Substitutions in a minibinder against a Bacteroidota corrinoid adenosyltransferase

The starting design is a helical minibinder of 67 residues, with no confidently predicted placement on its target, a corrinoid adenosyltransferase from Bacteroidota. All structures and effects described here are computed, with each design assessed at its modelled interface, and none is measured.

Target sequence: MKIYTKRGDQGQTDLIGGSRVSKNHIRIEAYGSIDELNSWMGLIRSFPDELQINEDIIFIQGVLFNIASFLATDERANAKKSTNKTYSFVDKIKFLENKIDFINNELPALKNFIIQGGNIQSSYTHIARSVCRRAERKIIGLSQEFETDKNLIIFVNRLSDYLFSLARFINYKQNVEEIIIKNEL

Starting design: MSELEKELAEKLAQIDESYAIVYKLIREENPGASIEEILEEVKLFVNMEDMMFFEAVSEEYIKKAKQ

Folding the sequences together gives this model.
């Protein structure tokens, strides 16, 4: 997993062919961002499970593990694997949408932007959301060079929406009042 | 892409660069699709805090495409 490494052998460098190194870097950035996100998801579930969300988070972490694996492999290999085996992001996207709907039905309508923060678990959830959005941008960048399942990207996109709703839900259930930013102009 | 679509992509990028990128990727895979059809696909990638801005841009350019 090293882009740069001492090699002991002579005549070879880690930068053999600039475009090859750039392509490996793009993949590493994409799945590395997903691995980082998965670590933040783990932190979120380290709190007492008063909201009964830990099974949902573990499920999401399993999907993120598979996403990282897909991003780390050649697009032709990914296509072959899809053909030989049914791995569907459609059901996983639906899972996120159902959870978002459940949470939002319990929350007051949001007419203004909110300031992130409040309860510590909620604050970490907002950090995870930001990491998730960065991971999505890295994956979209990768998809400009390499064929990538659109539903994989939609799952990551929907996950950022889930994390936003979850951060609100945590504060709401902990009786932490949201700080709103009035719409300007 | 047409001049209208180049302008649309610039407007999408003002919301978030990723929306313009996704538009272009979808257009490349669907050369014959209408602007409306592509925007429906792009919508799946739009975060909920951006949705109002995205819908406003979509409405404007779908209308322009119909003349």

Each step makes substitutions in the binder and is compared with the baseline, the best design up to that point.

1. Together, E17P, L25Q and N47H are predicted to be helpful and give the new baseline. The binder now has a defined placement. Q25, in helix 2, hydrogen-bonds to target S143. H47, in the loop between helices 3 and 4, rests against target R133 and N157 and hydrogen-bonds to E136, N157 and S160. P17 makes no consistent contact, although a proline at the start of helix 2 could steady the backbone. The individual contributions cannot be separated.

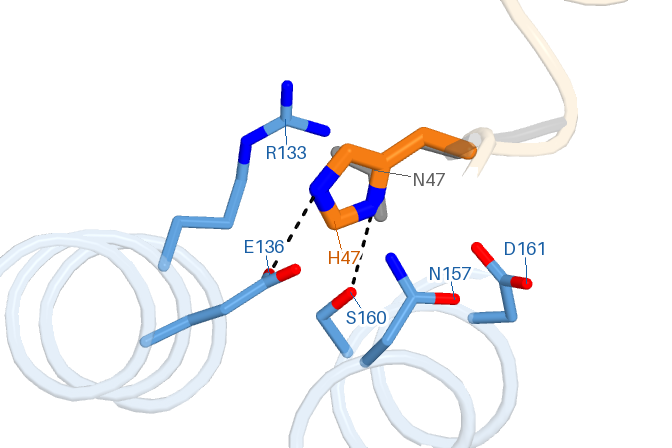
N47H beside target R133, E136, N157, S160 and D161, with the old side chain gray, the new one orange and target residues blue. Throughout, dashed lines are the polar contacts of just the one model drawn; only those that persist from model to model count as bonds in the text.

2. With V46A and E49Y, the design scores far below the baseline and is set aside. Loop residue V46 only grazes target N157, while E49, in helix 4, forms salt bridges with target R129 and R133 despite lying near the like-charged D161. The variant cannot be placed reliably. A bulky ring at 49 may fit poorly, or alanine may leave the loop underpacked.

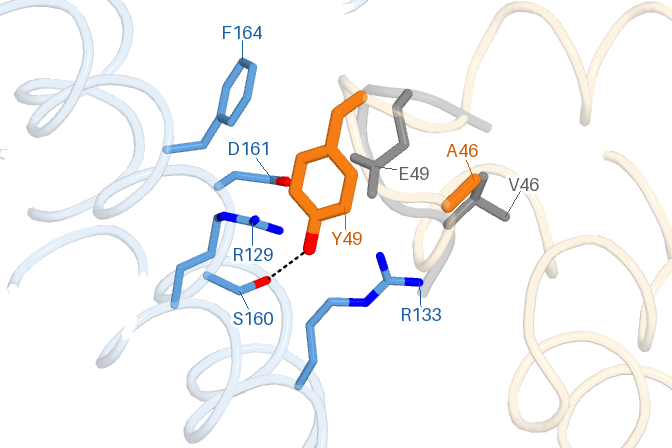
E49Y and V46A with target R129, R133, S160, D161 and F164.

3. F45H with M48N is predicted to be very harmful, and the baseline stands. In the baseline, F45 of helix 3 lies against target K150, I153 and I154, and its backbone hydrogen-bonds to N157. M48 of helix 4 meets target D161 through both packing and a backbone hydrogen bond. The variant has no dependable placement, plausibly because smaller, polar side chains cover these surfaces less well.

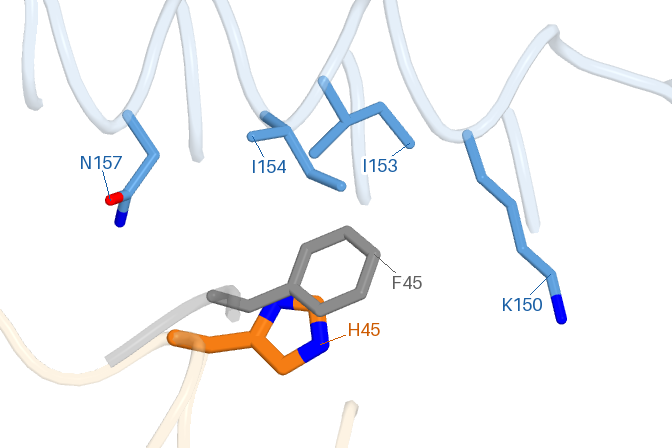
F45H with target K150, I153, I154 and N157.

4. The combination of D16Y, Q25Y and F45L scores far below the baseline and is dropped. D16, in the loop before helix 2, only brushes target R133, and Q25 supplies the hydrogen bond to S143. Leucine keeps position 45 hydrophobic but lacks the broad ring that spans target K150, I153 and I154. That could explain why the placement becomes uncertain, as could either new tyrosine.

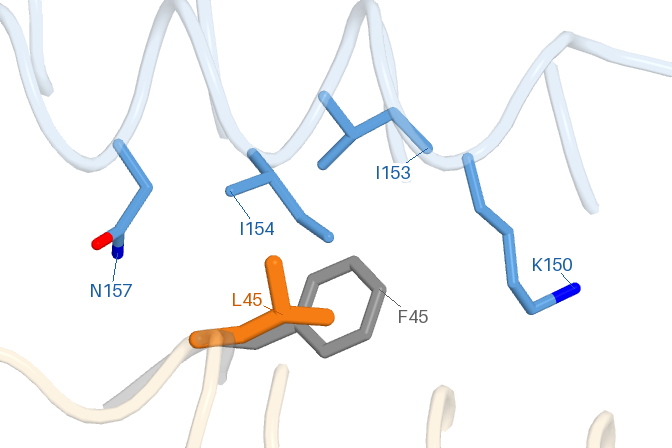
F45L, laid onto the earlier design's pose, with target K150, I153, I154 and N157.

5. I21V, Q25M and E29R, all in helix 2, are predicted to be harmless, scoring about level with the baseline, which is retained. V21 keeps the contact with target Q144 but no longer reaches I140. M25 trades the S143 hydrogen bond for packing against S143 and Q144. R29 gives up the salt bridge to target K150 and hydrogen-bonds to the S143 backbone. Binder E41 pairs with K150 instead, while F45 loses touch with it. These losses and gains appear to cancel.

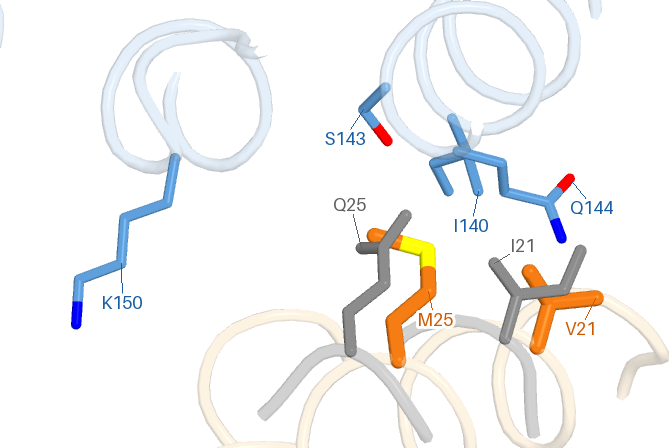
Q25M and I21V with target I140, S143, Q144 and K150.

6. The variant carrying S18E, I26L and F45I scores below the baseline and is not kept. In the baseline's helix 2, S18 sits against target I140 and I26 lightly touches K150. The variant's position on the target is unresolved. Glutamate brings a charge toward the hydrophobic I140, and branched isoleucine is a poor mimic of the flat F45 ring, so either could contribute.

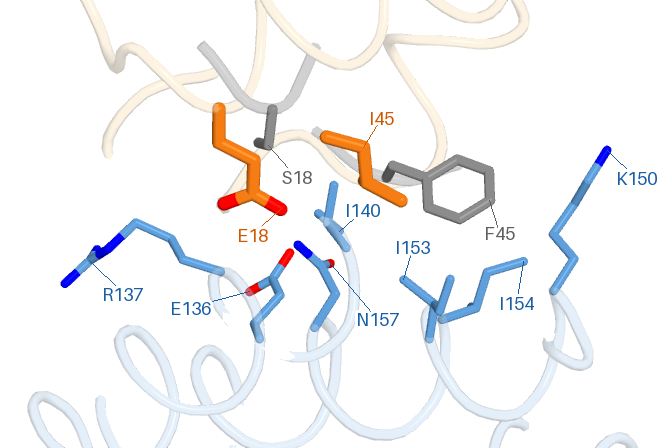
F45I and S18E with target E136, R137, I140, K150, I153, I154 and N157.

7. E29W plus L44M is predicted to be harmful, so neither is carried forward. Tryptophan removes the salt bridge between E29 and target K150 and adds considerable bulk. Methionine is a milder replacement for L44, a helix 3 residue that contacts target I154 and hydrogen-bonds through its backbone to R158. No reliable complex emerges. Since step 5 tolerates the loss of the same salt bridge, the size of the ring is a plausible cause.

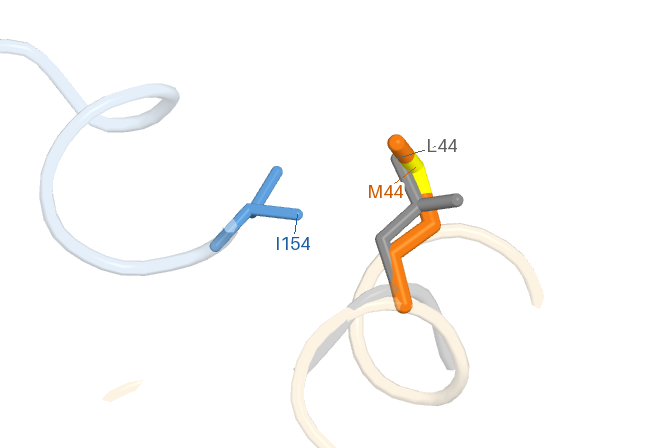
L44M beside target I154.

8. Y19K and H47N score far above the baseline and are adopted. Y19, in helix 2, has no lasting target contact, whereas K19 forms a salt bridge with target E136. N47, the starting residue restored, gives up histidine's bond to E136 and hydrogen-bonds to target R133, S160, D161 and the backbone of N157. Its compact amide both donates and accepts hydrogen bonds, which probably suits this polar site, while the lysine takes over at E136. Binder D16 and V22 also settle against target R137 and I140, respectively.

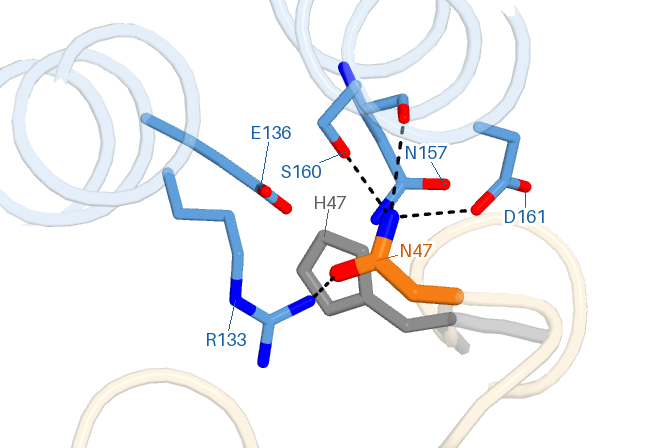
H47N with target R133, E136, N157, S160 and D161.

9. Introducing F45M and N47R is predicted to be strongly harmful, and the step 8 baseline remains. The model no longer places the binder with confidence. Methionine removes the ring lying over target K150, I153 and I154. Arginine is probably too long to reproduce the hydrogen bonds of N47, and it would bring positive charge near target R133.

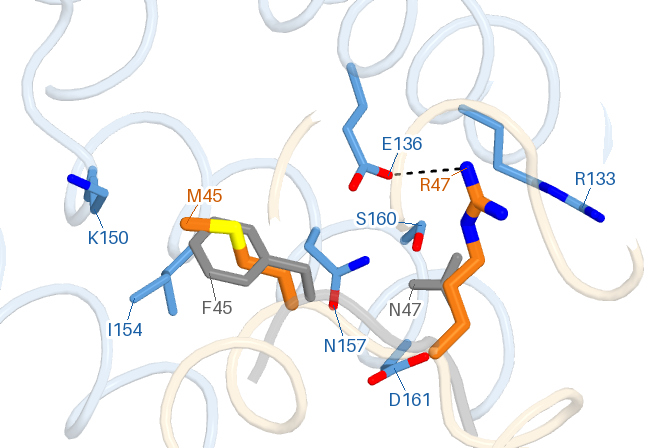
N47R and F45M with target R133, E136, K150, I154, N157, S160 and D161.

10. V46I and M52Q are predicted to be helpful, and both enter the baseline. Like the valine before it, I46 only skims target N157 and D161. Position 52, in helix 4, has no persistent target contact as either residue. The contacts do not explain the gain.

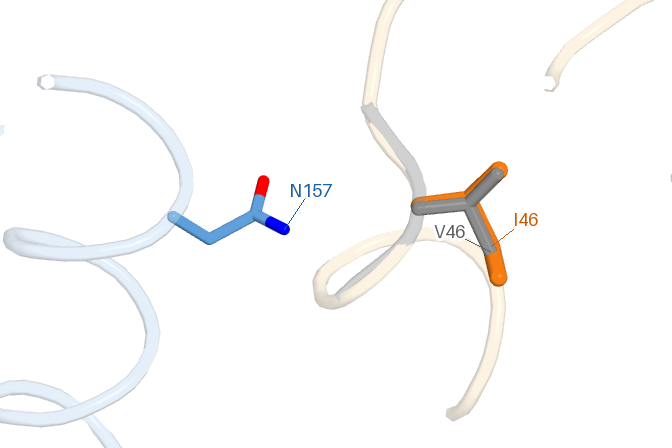
V46I beside target N157.

11. With Q25L, L44M and E49L, the design scores above the baseline and replaces it. L25, another return to the starting residue, packs against target S143 in place of the hydrogen bond. M44 retains the I154 contact and the backbone bond to R158, so methionine is acceptable in this setting. L49 exchanges the salt bridge to target R129 for contact with F164, which binder M48 now also reaches. Binder D50 loses its salt bridge to R133, while D16 gains one to R137. Covering the hydrophobic F164 ring may be worth more than the lost charge pairs.

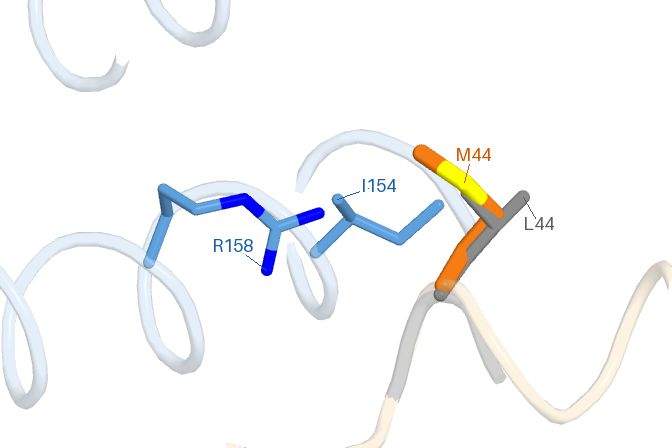
L44M with target I154 and R158.

12. I21V together with L25F scores below the baseline and is discarded. V21 still touches target I140 and Q144, but F25 lies against K150 instead of S143, and binder S18 loses its contact with R137. The larger ring may shift helix 2 slightly. I21V also appears in the neutral step 5, which points tentatively to the phenylalanine.

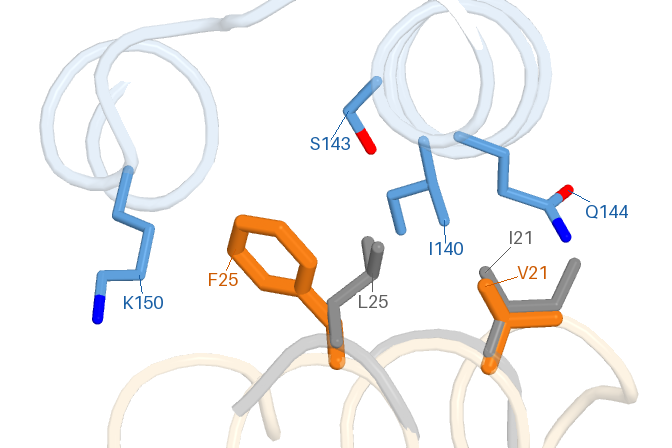
I21V and L25F with target I140, S143, Q144 and K150.

13. Reverting two positions with I46V and L49E is predicted to be harmful, so I46 and L49 stay. Position 46 remains at the fringe of target N157. E49 forms salt bridges with target R129 and R133, and binder D50 again pairs with R133. However, positions 48 and 49 both leave F164, and the D16 salt bridge to R137 and the L25 contact with S143 disappear. This supports the inference that packing on F164 is preferable to those charge pairs, although the valine may share responsibility.

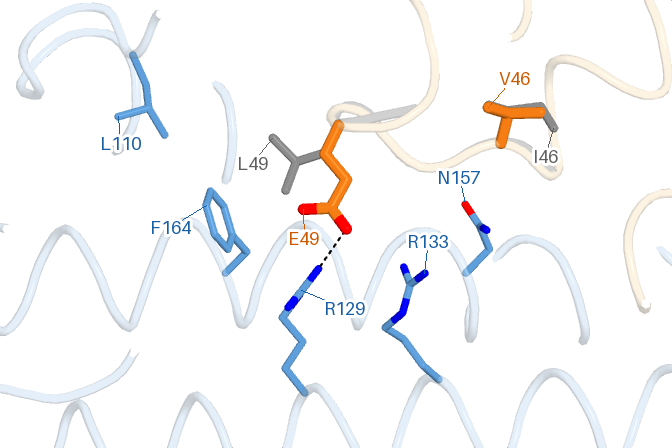
L49E and I46V with target L110, R129, R133, N157 and F164.

14. The set I21Y, I46Q and N47Y scores far below the baseline and is rejected. The variant finds no well-defined position. Tyrosine at 47 is likely too large for the site where asparagine bonds to target R133, N157, S160 and D161. Another large ring replaces I21 against target I140 and Q144, and a polar residue replaces I46 near N157, so the cause is uncertain.

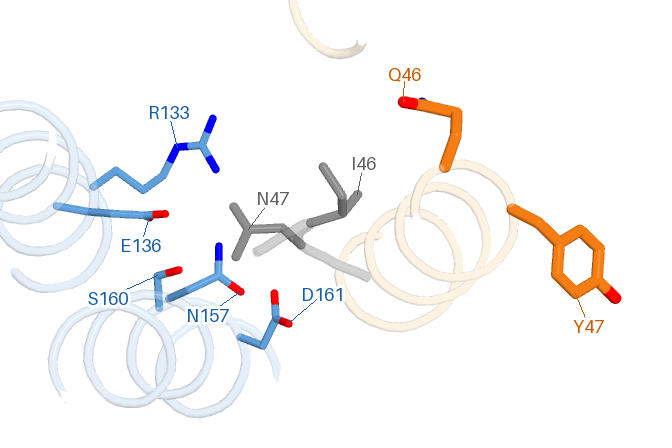
N47Y and I46Q, laid onto the earlier design's pose, with target R133, E136, N157, S160 and D161.

15. I26V and L49F are predicted to be harmful and leave the baseline in place. The shorter V26 loses the faint contact with target K150. F49 lies against target F113 instead of F164, and binder M48 also loses F164. Hydrophobicity alone thus seems insufficient at 49, where leucine may fit better than an aromatic ring, in keeping with the tyrosine of step 2.

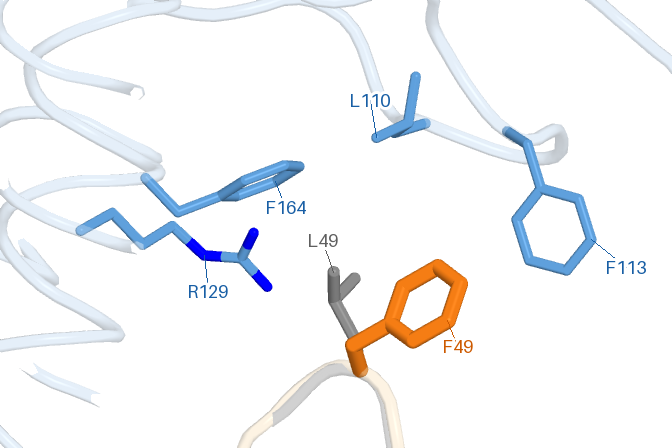
L49F with target L110, F113, R129 and F164.

16. The pair V22I and I26L is predicted to be harmless, with no clear change in score, and is not adopted. I22 contacts target I140 just as valine does, and L26 makes fuller contact with K150 than isoleucine. This face of helix 2 appears to tolerate these modest aliphatic exchanges.

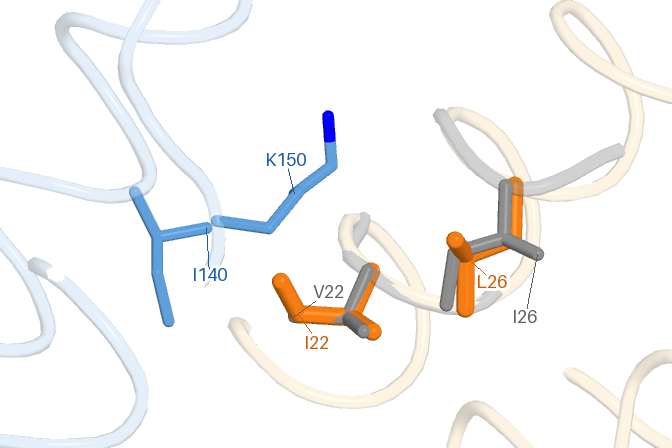
V22I and I26L with target I140 and K150.

17. With I46Q and M48K, the design scores far below the baseline, which is unchanged. The variant lacks a reliable placement. M48 packs against target D161 and F164, and although lysine might pair with D161, its charged tip is probably a poor cover for F164. I46Q, at the edge of N157, also occurs in the poorly scoring step 14, so either substitution could be responsible.

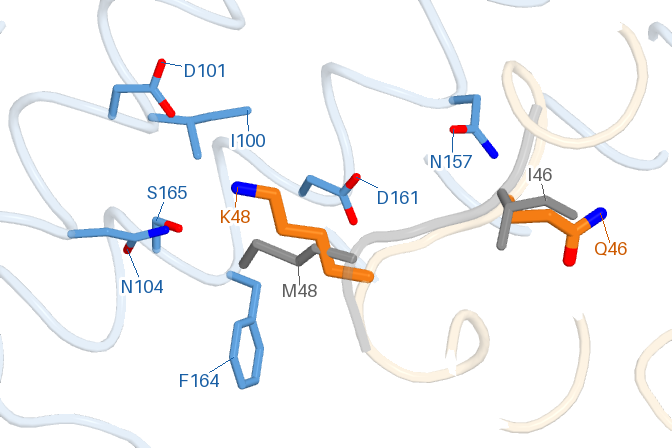
M48K and I46Q with target I100, D101, N104, N157, D161, F164 and S165.

The best design overall comes from step 11. It scores far above the start and has a confidently predicted interface. Its net substitutions are E17P, Y19K, L44M, V46I, E49L and M52Q, with positions 25 and 47 back at their starting residues.

Final design: MSELEKELAEKLAQIDPSKAIVYKLIREENPGASIEEILEEVKMFINMLDMQFFEAVSEEYIKKAKQ

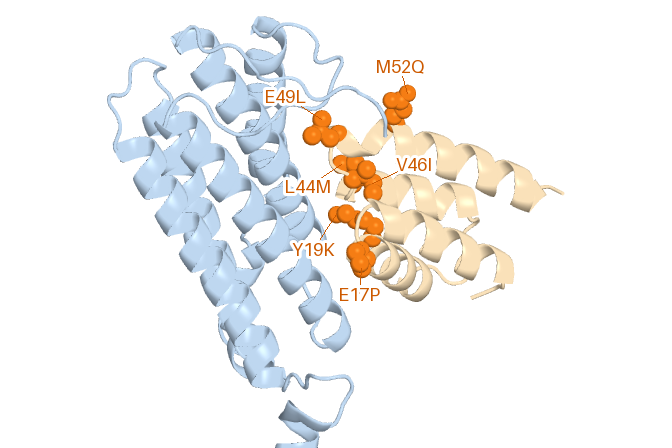
The whole final complex, with the target pale blue, the binder pale orange and side chains that differ from the start as orange spheres.

For this largely helical site, the predictions favor a polar centre flanked by hydrophobic contacts, although no substitution is tested alone. Binder position 47 does best with asparagine, hydrogen-bonding to target R133, N157, S160 and D161. On one side, F45 covers target K150, I153 and I154, with M44 also on I154. On the other, M48 and L49 cover F164. The backbones of binder residues 44, 45 and 48 bond to target R158, N157 and D161, respectively, and isoleucine is favored at 46 despite little direct contact.

Along helix 2, the models favor small or aliphatic residues at 18, 21, 22 and 25, against target I140, S143 and Q144. Complementary charges border them: binder D16 with target R137, K19 with E136 and, more dispensably, E29 with K150.

The predictions argue against replacing F45, placing arginine or tyrosine at 47, making 46 or 48 polar, and introducing aromatic rings at 21, 25, 29 or 49. They also disfavor gaining salt bridges at 49 at the expense of packing on target F164.